Design review: an antibody Fv against a molybdopterin synthase subunit

The target is the molybdopterin synthase sulfur carrier subunit from Eubacteriales.

Target sequence: MAMVRYHGRLAELTGCREESLEGTNVTRVLDQIKKRHGSEAARLAKRSHIIVDKRSAGAEKGFRTPVGTDSMVEFIPVCGGG

Starting Fv, numbered sequentially along each chain: VH: QVQLVQSGAEVKKPGSSVKVSCKASGGSISKFNLSWVRQAPGQGLEWMGWIKPAPGTTNYAQKFQGRVIITADESSNTAYMELNSLKSEDTAVYYCAKFGPFGISSSDSSGIEESFIWGQGTMVTVSS VL: DIVLTQTPLSLPVSLGDQASISCRSSQSLLDSDGNNYLHWYLQKPGQSPKLLIYKASNRASGVPDRFSGSGSGTDFTLKISRVEAEDLGVYFCSQYYSFPPYTFGAGTKLELK

The predicted pose of the binder on its target:
């Protein structure tokens, strides 16, 4: 179980700031977000700036970035798209 | 615009249960979180839990875990809150409320009033 | 859980007075998106709460400009520049920064002297 933190509108959309989710990489964590919170939450999370253990997933392996049992995965929606 | 209409006042005995309904109109309950909040006479607001009717996920405040059951019926566009093992301190007005999801549309500023909608409240009195 | 402390709990006024209500949070409500996730509601007697101010300083639609919200982080203020009779009731702050649970201030009753 990794700790997932939602920022901005994503926290409002999911109805929680933090929760524990299963997932061995970012894709699997996104699958759990969709299962628990629905497709719109998952879509917004997928378009967000994604940070795994204080490092940008984009600077790592993107959606394949590994997620451990003690990892923190943060989703920060991109501002400016409305 | 979404509106939330709740069932009528109830008087209950200690140890019994109450089930309050919240019917939505002007929008589908499957598109938003529906929260339950209570207010004891002369007291503040206390969040009890929420439901996401699709996909059916619930989250309960720790204080109410094990006593509250929140459900939804998409066919009747109605959510329910059941509180079991009632005590006199459960005497309160119970509200259903929409606190989100915000920004379903791309226009966040135009959607904010639709994201903060309260039912009219249901008085539940628990007395022997 | 985030504790919101409102002061005063009772605010007696005359019509036309300025009113000021404080809400202090046990931790910062400023998110990485630059918004303060603090909202203000008015609950008139016998009614459900109604949104006045969202994200600290933004007036909800239809809210008169005599209502203003300010503050950031842990300290927030709601001001009414000239109190009118329809402004009487109980004002609550609420936070949407750390939840569950959603938490609320205890309320400030705005009432005539």
């Amino acid at each position: 179980m990794a700790m997932v933190r939602y920022h901005g509108r994503l926290a409002e959309l999911t109805g929680c700031r933090e929760e524990s989710l299963e997932g061995t990489n970012v894709t699997r964590v996104l699958d759990q977000i969709k299962k628990r919170h629905g497709s719109e939450a998952a879509r917004l999370a997928k378009r967000s700036h994604i940070i795994v253990d204080k490092r940008s997933a984009g600077a790592e392996k993107g959606f394949r970035t590994p997620v451990g049992t003690d990892s923190m995965v943060e989703f920060i929606p991109v501002c400016g798209g409305g | 615009q979404v509106q939330l209409v709740q069932s009528g006042a109830e008087v209950k005995k200690p140890g019994s249960s109450v089930k309050v309904s919240c019917k939505a109109s002007g929008g589908s309950i499957s598109k938003f979180n529906l929260s339950w909040v209570r207010q004891a006479p002369g007291q503040g607001l206390e969040w009890m839990g929420w439901i996401k009717p699709a996909p059916g996920t619930t989250n309960y405040a720790q204080k109410f875990q094990g006593r509250v059951i929140i459900t939804a019926d998409e066919s009747s566009n109605t959510a329910y809150m059941e509180l079991n093992s009632l005590k006199s301190e459960d005497t309160a007005v119970y509200y259903c409320a929409k606190f989100g999801p915000f920004g379903i549309s791309s226009s966040d500023s135009s959607g904010i009033e639709e994201s903060f909608i309260w039912g009219q409240g249901t008085m539940v009195t628990v007395s022997s | 859980d985030i504790v919101l402390t409102q002061t005063p709990l009772s605010l007696p006024v005359s019509l036309g007075d300025q009113a000021s209500i404080s809400c202090r949070s046990s931790q910062s409500l400023l998110d990485s998106d630059g918004n303060n996730y603090l909202h203000w509601y008015l609950q008139k007697p016998g009614q459900s709460p109604k949104l006045l101010i969202y994200k600290a300083s933004n007036r909800a639609s239809g809210v008169p400009d005599r209502f203003s919200g300010s503050g950031s982080g842990t300290d927030f203020t709601l001001k009414i520049s000239r109190v009118e009779a329809e402004d009487l009731g109980v004002y609550f702050c609420s936070q949407y920064y750390s939840f569950p649970p959603y938490t609320f201030g205890a309320g400030t009753k705005l009432e005539l002297k």

All structures and binding effects described here are computational predictions, and none has been measured in a laboratory.

1. The first variant changes D to S at light position 33 and F to E at light position 99. Light D33 only grazes target G8 and R9. Light F99, in CDR-L3, rests on target A11, G15 and C16, and its backbone hydrogen-bonds to that of target R17. The variant is predicted to bind less avidly than the starting design, which remains the baseline. No reliable complex emerges. Glutamate plausibly suits the small, uncharged target residues poorly, but either mutation could be responsible.

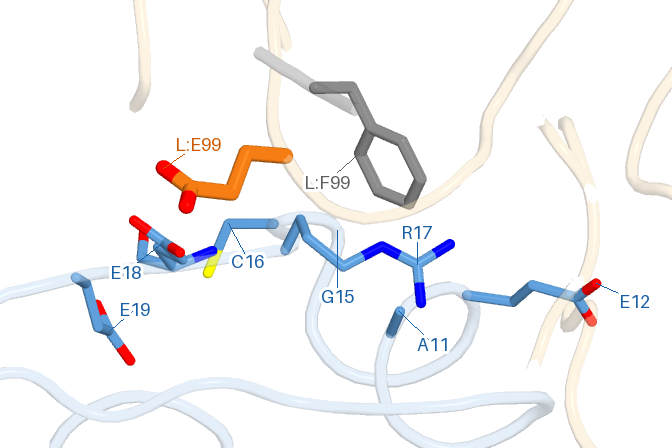
F to E at light position 99, overlaid on the baseline pose, with the old side chain gray, the new one orange and target residues including A11, G15, C16 and R17 blue. Each close-up shows one of several predicted models, with close polar atoms joined by dashes; the description keeps to bonds found in a majority of the models.

2. P to A at heavy position 55 accompanies F to V at light position 99. Heavy P55 leans on target R36, and light F99 covers target A11, G15 and C16. The pair is evaluated for its effect on binding, and the predicted call is unfavorable. The Fv cannot be placed with confidence. Valine may be too small to replace the ring despite being hydrophobic, though the heavy mutation confounds that reading.

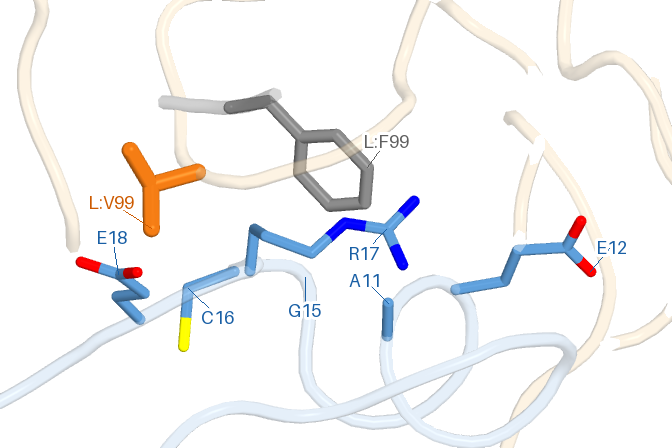
F to V at light position 99, overlaid on the baseline pose near target A11, G15 and C16.

3. This variant combines N to K at heavy position 59 with Y to L at light position 97. Heavy N59 brushes target R36, while light Y97 lies against target R17 and hydrogen-bonds to it through its own backbone. Against the baseline, the variant loses on predicted affinity. Its binding geometry is uncertain. Lysine may repel target R36, or leucine may support target R17 less well than a flat ring does.

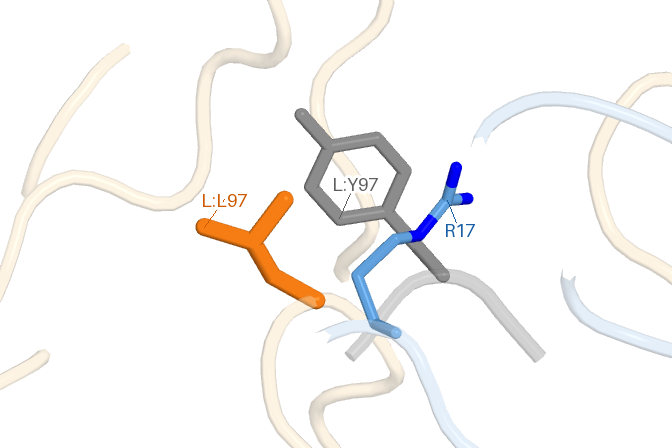
Y to L at light position 97, beside target R17.

4. T to R at heavy position 57 is paired with F to D at light position 99. Heavy T57 touches target R36 and hydrogen-bonds to its backbone, and light F99 sits over target A11, G15 and C16. With these mutations, modelled binding weakens. There is no dependable structure to inspect, but arginine beside arginine and a carboxylate on an uncharged patch are both plausible costs.

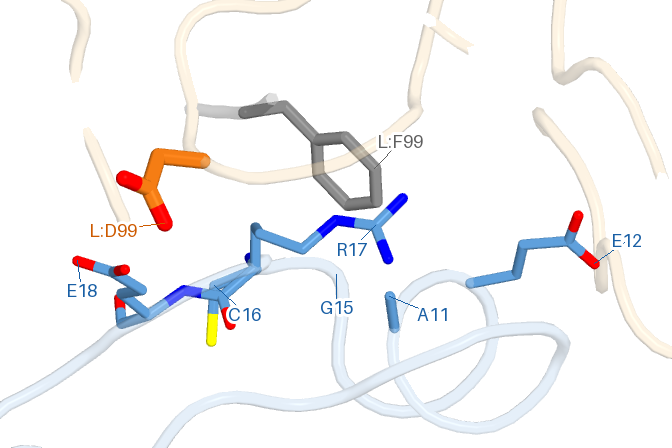
F to D at light position 99, overlaid on the baseline pose near target A11, G15 and C16.

5. The mutations are P to L at heavy position 55 and Y to R at light position 37. Heavy P55 contacts target R36, and light Y37, in CDR-L1, lies against target G8 and E12. The model predicts that the pair strengthens the interface, and both mutations enter the baseline. Heavy L55 now rests on target H37. Light R37 keeps the contact with target G8 and forms a salt bridge with E12, although it approaches the like-charged target R17. Heavy T57 loses its hold on target R36, and light D31 its hydrogen bond to target H7. The salt bridge and leucine contact may outweigh these costs, but their contributions cannot be separated.

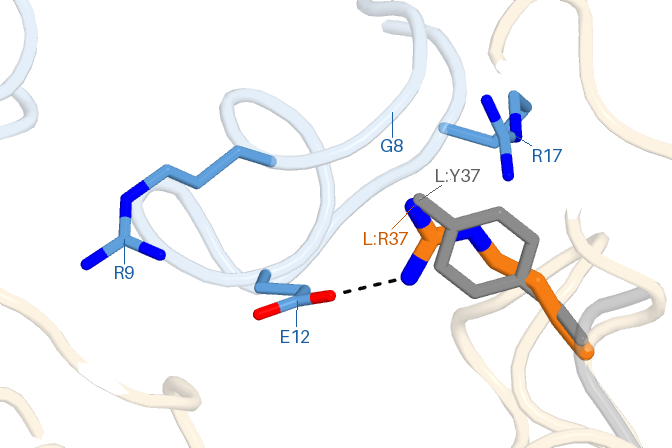
Y to R at light position 37, with target G8, R9, E12 and R17.

6. N to K at heavy position 33 comes with Y to G at light position 97. Heavy N33 skims target residues E12 through G15. In this baseline, light Y97 hydrogen-bonds to target R5 as well as holding R17. The variant is expected to bind far less avidly than the baseline. No clear binding mode is found. Glycine removes the side chain that meets the target arginines, and lysine may crowd the end of the target helix.

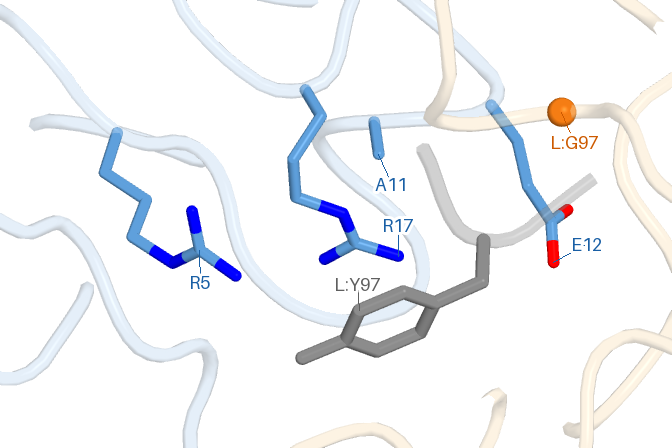
Y to G at light position 97, overlaid on the baseline pose near target R5 and R17.

7. This variant changes S to A at light position 32 and P to E at light position 100. Light S32 touches and hydrogen-bonds to target H7, and light P100 sits against target C16. Evaluated for its effect on binding, the pair receives a strongly unfavorable prediction. The complex is too uncertain to read. Alanine lacks the bonding hydroxyl, while glutamate adds charge and removes proline's restraint on the loop, so both could contribute.

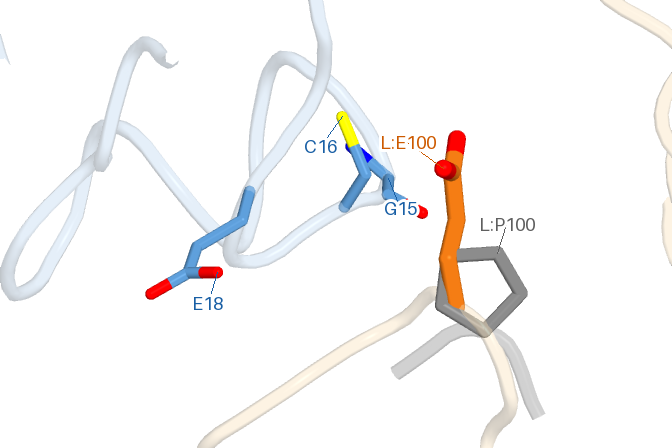
P to E at light position 100, overlaid on the baseline pose near target G15, C16 and E18.

8. F to S at light position 99 is made alone, replacing the ring that covers target A11, G15 and C16. Against the baseline, the variant loses heavily on predicted affinity. It has no trustworthy placement, but here the loss belongs to one mutation. Serine could in principle keep the backbone bond to target R17, so the likely deficit is the ring's broad nonpolar surface. That also fits the variants carrying glutamate, valine and aspartate here.

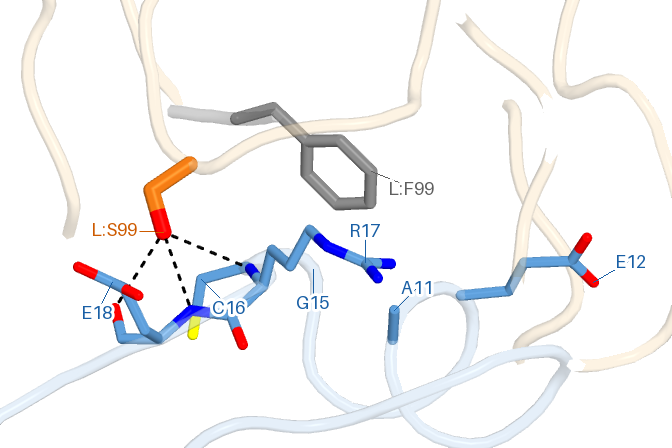
F to S at light position 99, with target A11, G15, C16 and R17.

9. P to E at light position 100, where proline contacts target C16, now appears alone. With this mutation, computed binding weakens. The glutamate still reaches target C16, and light F99 gains contact with target E12. However, heavy W50 and F102 lose hydrogen bonds to target G15 and E12 respectively, and heavy K52 parts from target H37. Proline may therefore maintain a loop shape that seats both chains. The larger loss in variant 7 suggests that removing the light S32 hydroxyl adds a cost there.

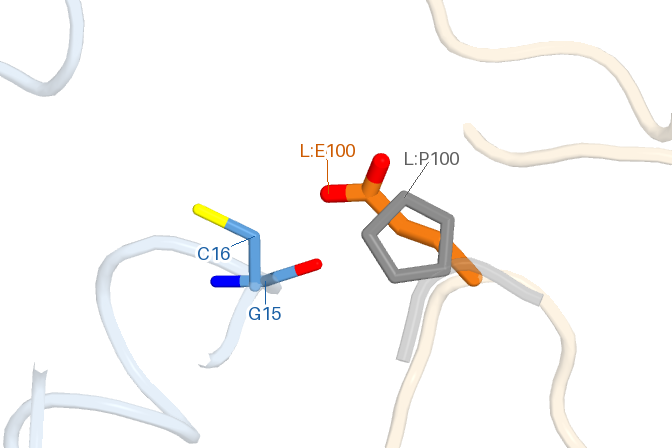
P to E at light position 100, beside target G15 and C16.

10. N to G at heavy position 33 joins Y to S at light position 97. Heavy N33 lightly touches target E12 through G15, and light Y97 engages target R5 and R17. The model predicts that the pair weakens the interface. The Fv shifts, leaving heavy G33 without a stable contact and light S97 only grazing target G15. Heavy K52 and T57 gain hydrogen bonds to target H37 and R36, but light F99 leaves target A11 and heavy F102 loses its bond to target E12. Every variant replacing light Y97 fares worse, which suggests the tyrosine matters, although none changes it alone.

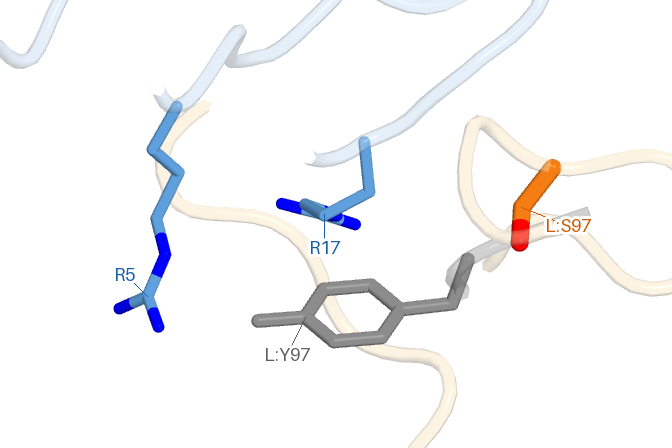
Y to S at light position 97, with target R5 and R17.

11. The mutations are K to Y at heavy position 52 and I to E at heavy position 104. Heavy K52 hydrogen-bonds to the backbone of target L13 and T14 and touches H37, while heavy I104 brushes target R9 and E40. The variant is predicted to bind much less avidly than the baseline. Its orientation is unresolved. Lysine's amino group suits the exposed carbonyls at a helix end, and tyrosine probably cannot copy that arrangement, though the glutamate may also contribute.

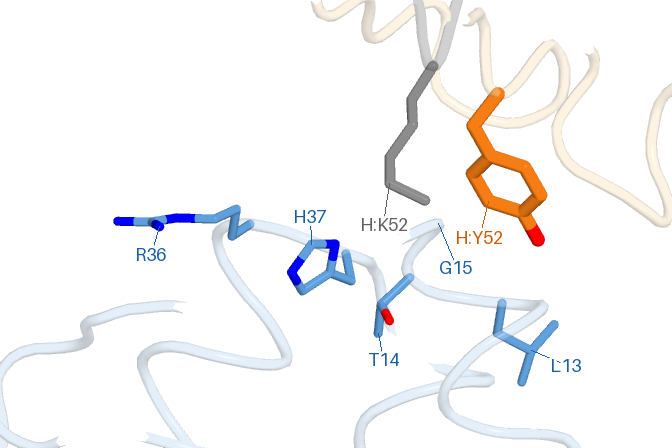
K to Y at heavy position 52, near target L13, T14 and H37.

12. R to D at light position 37 is combined with Y to I at light position 102. Light R37 touches target G8 and forms the salt bridge with target E12, while light Y102 just reaches target G15. The pair is evaluated for binding, and the computed call is strongly unfavorable. No convincing complex results. Placing an acid opposite target E12 could turn attraction into repulsion, but the isoleucine's share is unknown.

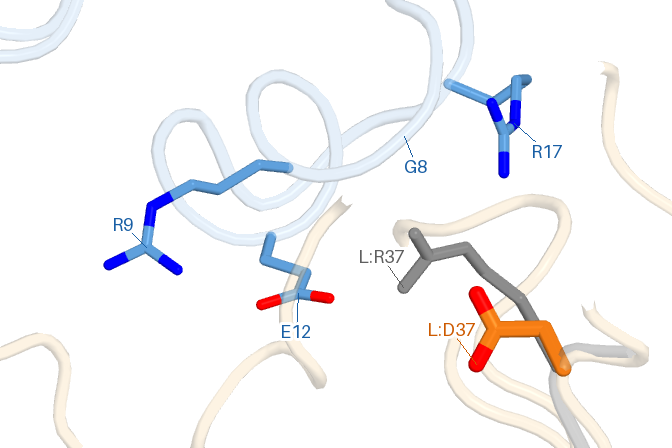
R to D at light position 37, overlaid on the baseline pose near target G8, E12 and R17.

13. I to W at heavy position 104 enlarges a CDR-H3 residue that has only glancing contact with target R9 and E40. Against the baseline, the variant roughly ties on predicted affinity and is not kept. The tryptophan merely skims target L13 and E40. Heavy T57 and T58 gain hydrogen bonds with target R36, while heavy F102 loses its bond to target E12. The position appears peripheral, offering the larger ring little surface to cover.

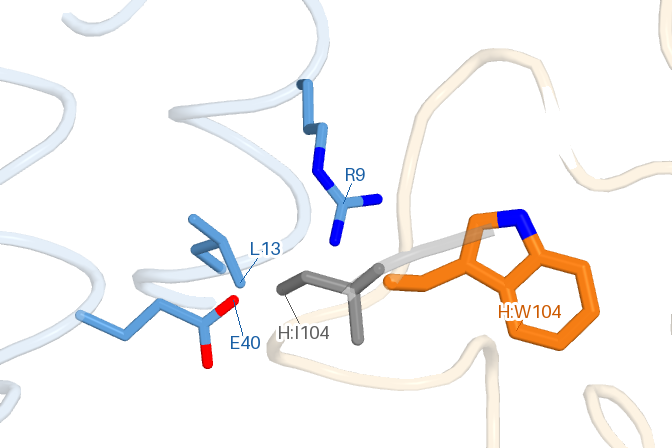
I to W at heavy position 104, with target R9, L13 and E40.

14. P to N at heavy position 101 accompanies F to Q at light position 99. Heavy P101 lies on target E12 and L13, and light F99 on target A11, G15 and C16. With these mutations, predicted binding weakens sharply. The Fv finds no well-defined position. Both mutations put polar amides where nonpolar rings meet the target. Since replacing light F99 alone is costly in variant 8, this says little about heavy P101.

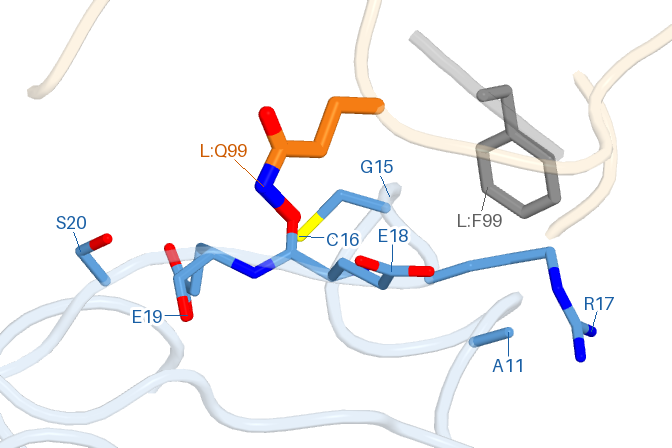
F to Q at light position 99, near target A11, G15, C16 and R17.

15. Y to H at light position 96 alters a CDR-L3 residue that, in this baseline, only brushes target R17. The model predicts that the mutation greatly strengthens the interface, and it joins the baseline. Histidine makes the same marginal contact with target R17, and nothing is gained or lost elsewhere. The benefit belongs to this mutation, but the contacts do not explain it.

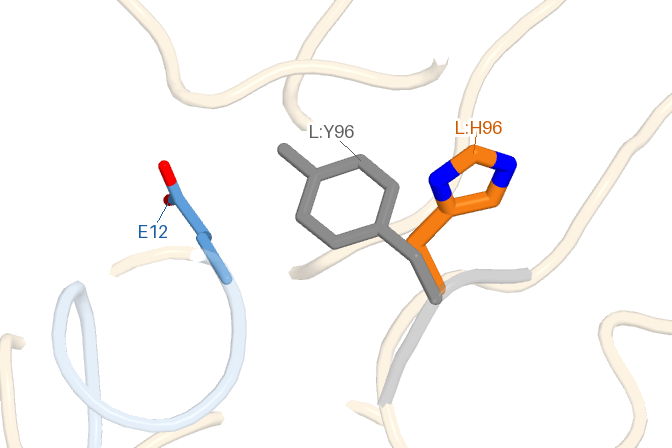
Y to H at light position 96, shown with target E12.

16. This variant changes N to W at heavy position 59 and S to I at heavy position 105. Neither original residue touches the target consistently in the baseline. The variant is expected to bind about as well as the baseline, which stays unchanged. Heavy W59 settles against target C16 and E19, heavy T57 gains a hydrogen bond to the backbone of target R36, and heavy I105 makes no lasting contact. Either the added contacts are worth little or the isoleucine offsets them.

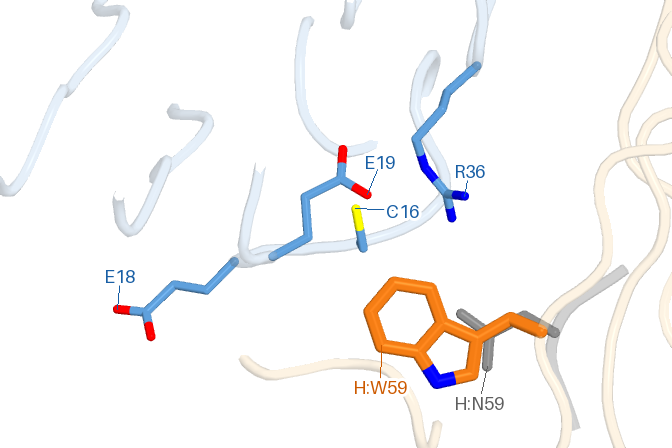
N to W at heavy position 59, with target C16, E18, E19 and R36.

17. T to E at heavy position 57 is paired with F to S at light position 99. Heavy T57 grazes target R36, while light F99 still covers target A11, G15 and C16 and pairs with the backbone of target R17. With this pair, expected binding falls steeply. No reliable arrangement is obtained. The serine could account for the loss, as in variant 8, and any attraction between the glutamate and target R36 appears too small to compensate.

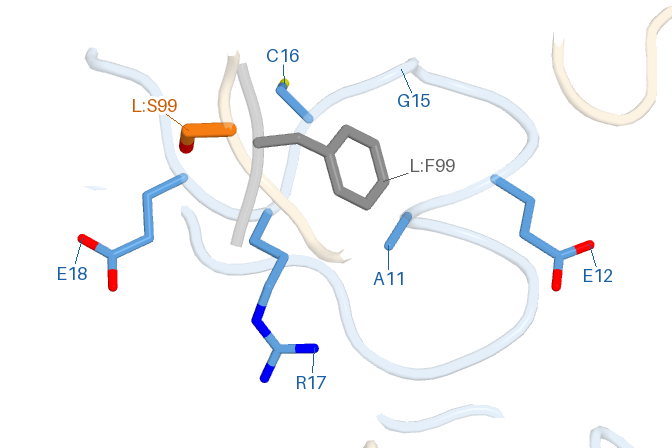
F to S at light position 99, beside target A11, G15, C16 and R17.

18. N to W at heavy position 59 is combined with S to G at heavy position 106. Neither original residue has a persistent target contact. Against the baseline, the variant wins on predicted affinity, and both mutations are kept. Heavy W59 again lies on target C16 and E19, heavy T57 again bonds to the backbone of target R36, and heavy G106 has no regular contact. These gains match those of variant 16, so contacts do not explain the different outcome. Glycine may ease the CDR-H3 conformation, or the earlier isoleucine may mask a benefit from tryptophan.

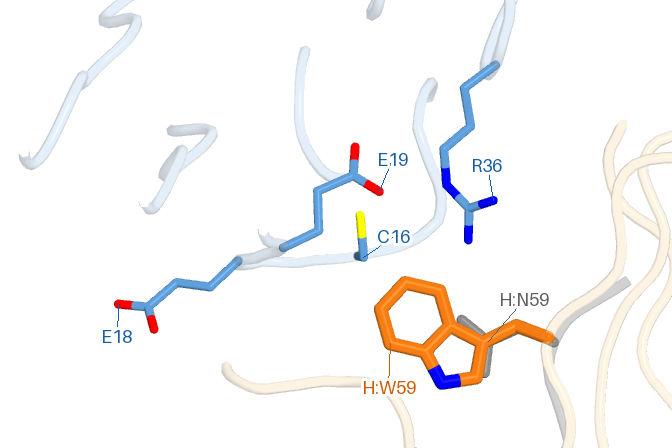
N to W at heavy position 59, near target C16, E19 and R36.

Variant 18 is the best design overall, with a confidently modelled interface and far better predicted binding than the start. It carries P to L at heavy position 55, N to W at heavy position 59, S to G at heavy position 106, Y to R at light position 37 and Y to H at light position 96.

Final Fv: VH: QVQLVQSGAEVKKPGSSVKVSCKASGGSISKFNLSWVRQAPGQGLEWMGWIKPALGTTWYAQKFQGRVIITADESSNTAYMELNSLKSEDTAVYYCAKFGPFGISGSDSSGIEESFIWGQGTMVTVSS VL: DIVLTQTPLSLPVSLGDQASISCRSSQSLLDSDGNNRLHWYLQKPGQSPKLLIYKASNRASGVPDRFSGSGSGTDFTLKISRVEAEDLGVYFCSQHYSFPPYTFGAGTKLELK

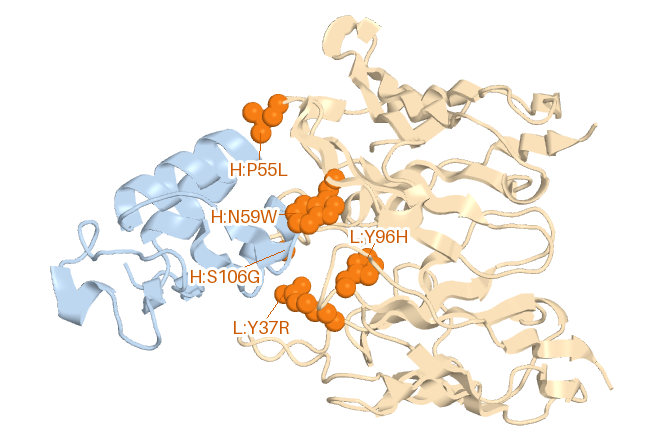
The whole final complex, with the target pale blue, the Fv pale orange and the side chains that differ from the start as orange spheres.

The predictions favor a binder that covers the target helix from R9 to T14 and the loop from G15 to R17. The clearest evidence, from single mutations, lies in CDR-L3. Light 99 favors phenylalanine, a broad nonpolar ring over target A11, G15 and C16. Light 100 favors proline over glutamate, and light 96 favors histidine over tyrosine for reasons the contacts leave open.

Paired mutations give more tentative support to arginine at light 37 opposite target E12, tyrosine at light 97 against target R5 and R17, a hydroxyl at light 32 for target H7, and lysine at heavy 52 for the backbone of target L13 and T14. Leucine at heavy 55 and tryptophan at heavy 59 extend the contact surface, but each is favored only alongside its partner, light R37 and heavy G106 respectively. Heavy W50, heavy F102 and light D31 also hydrogen-bond to the target, though no variant tests them.

The predictions argue most firmly against small, polar or acidic replacements at light 99 and glutamate at light 100. They also disfavor variants that put an acid at light 37, remove the ring at light 97 or replace the lysine at heavy 52. Extra bulk at heavy 104 brings no predicted gain.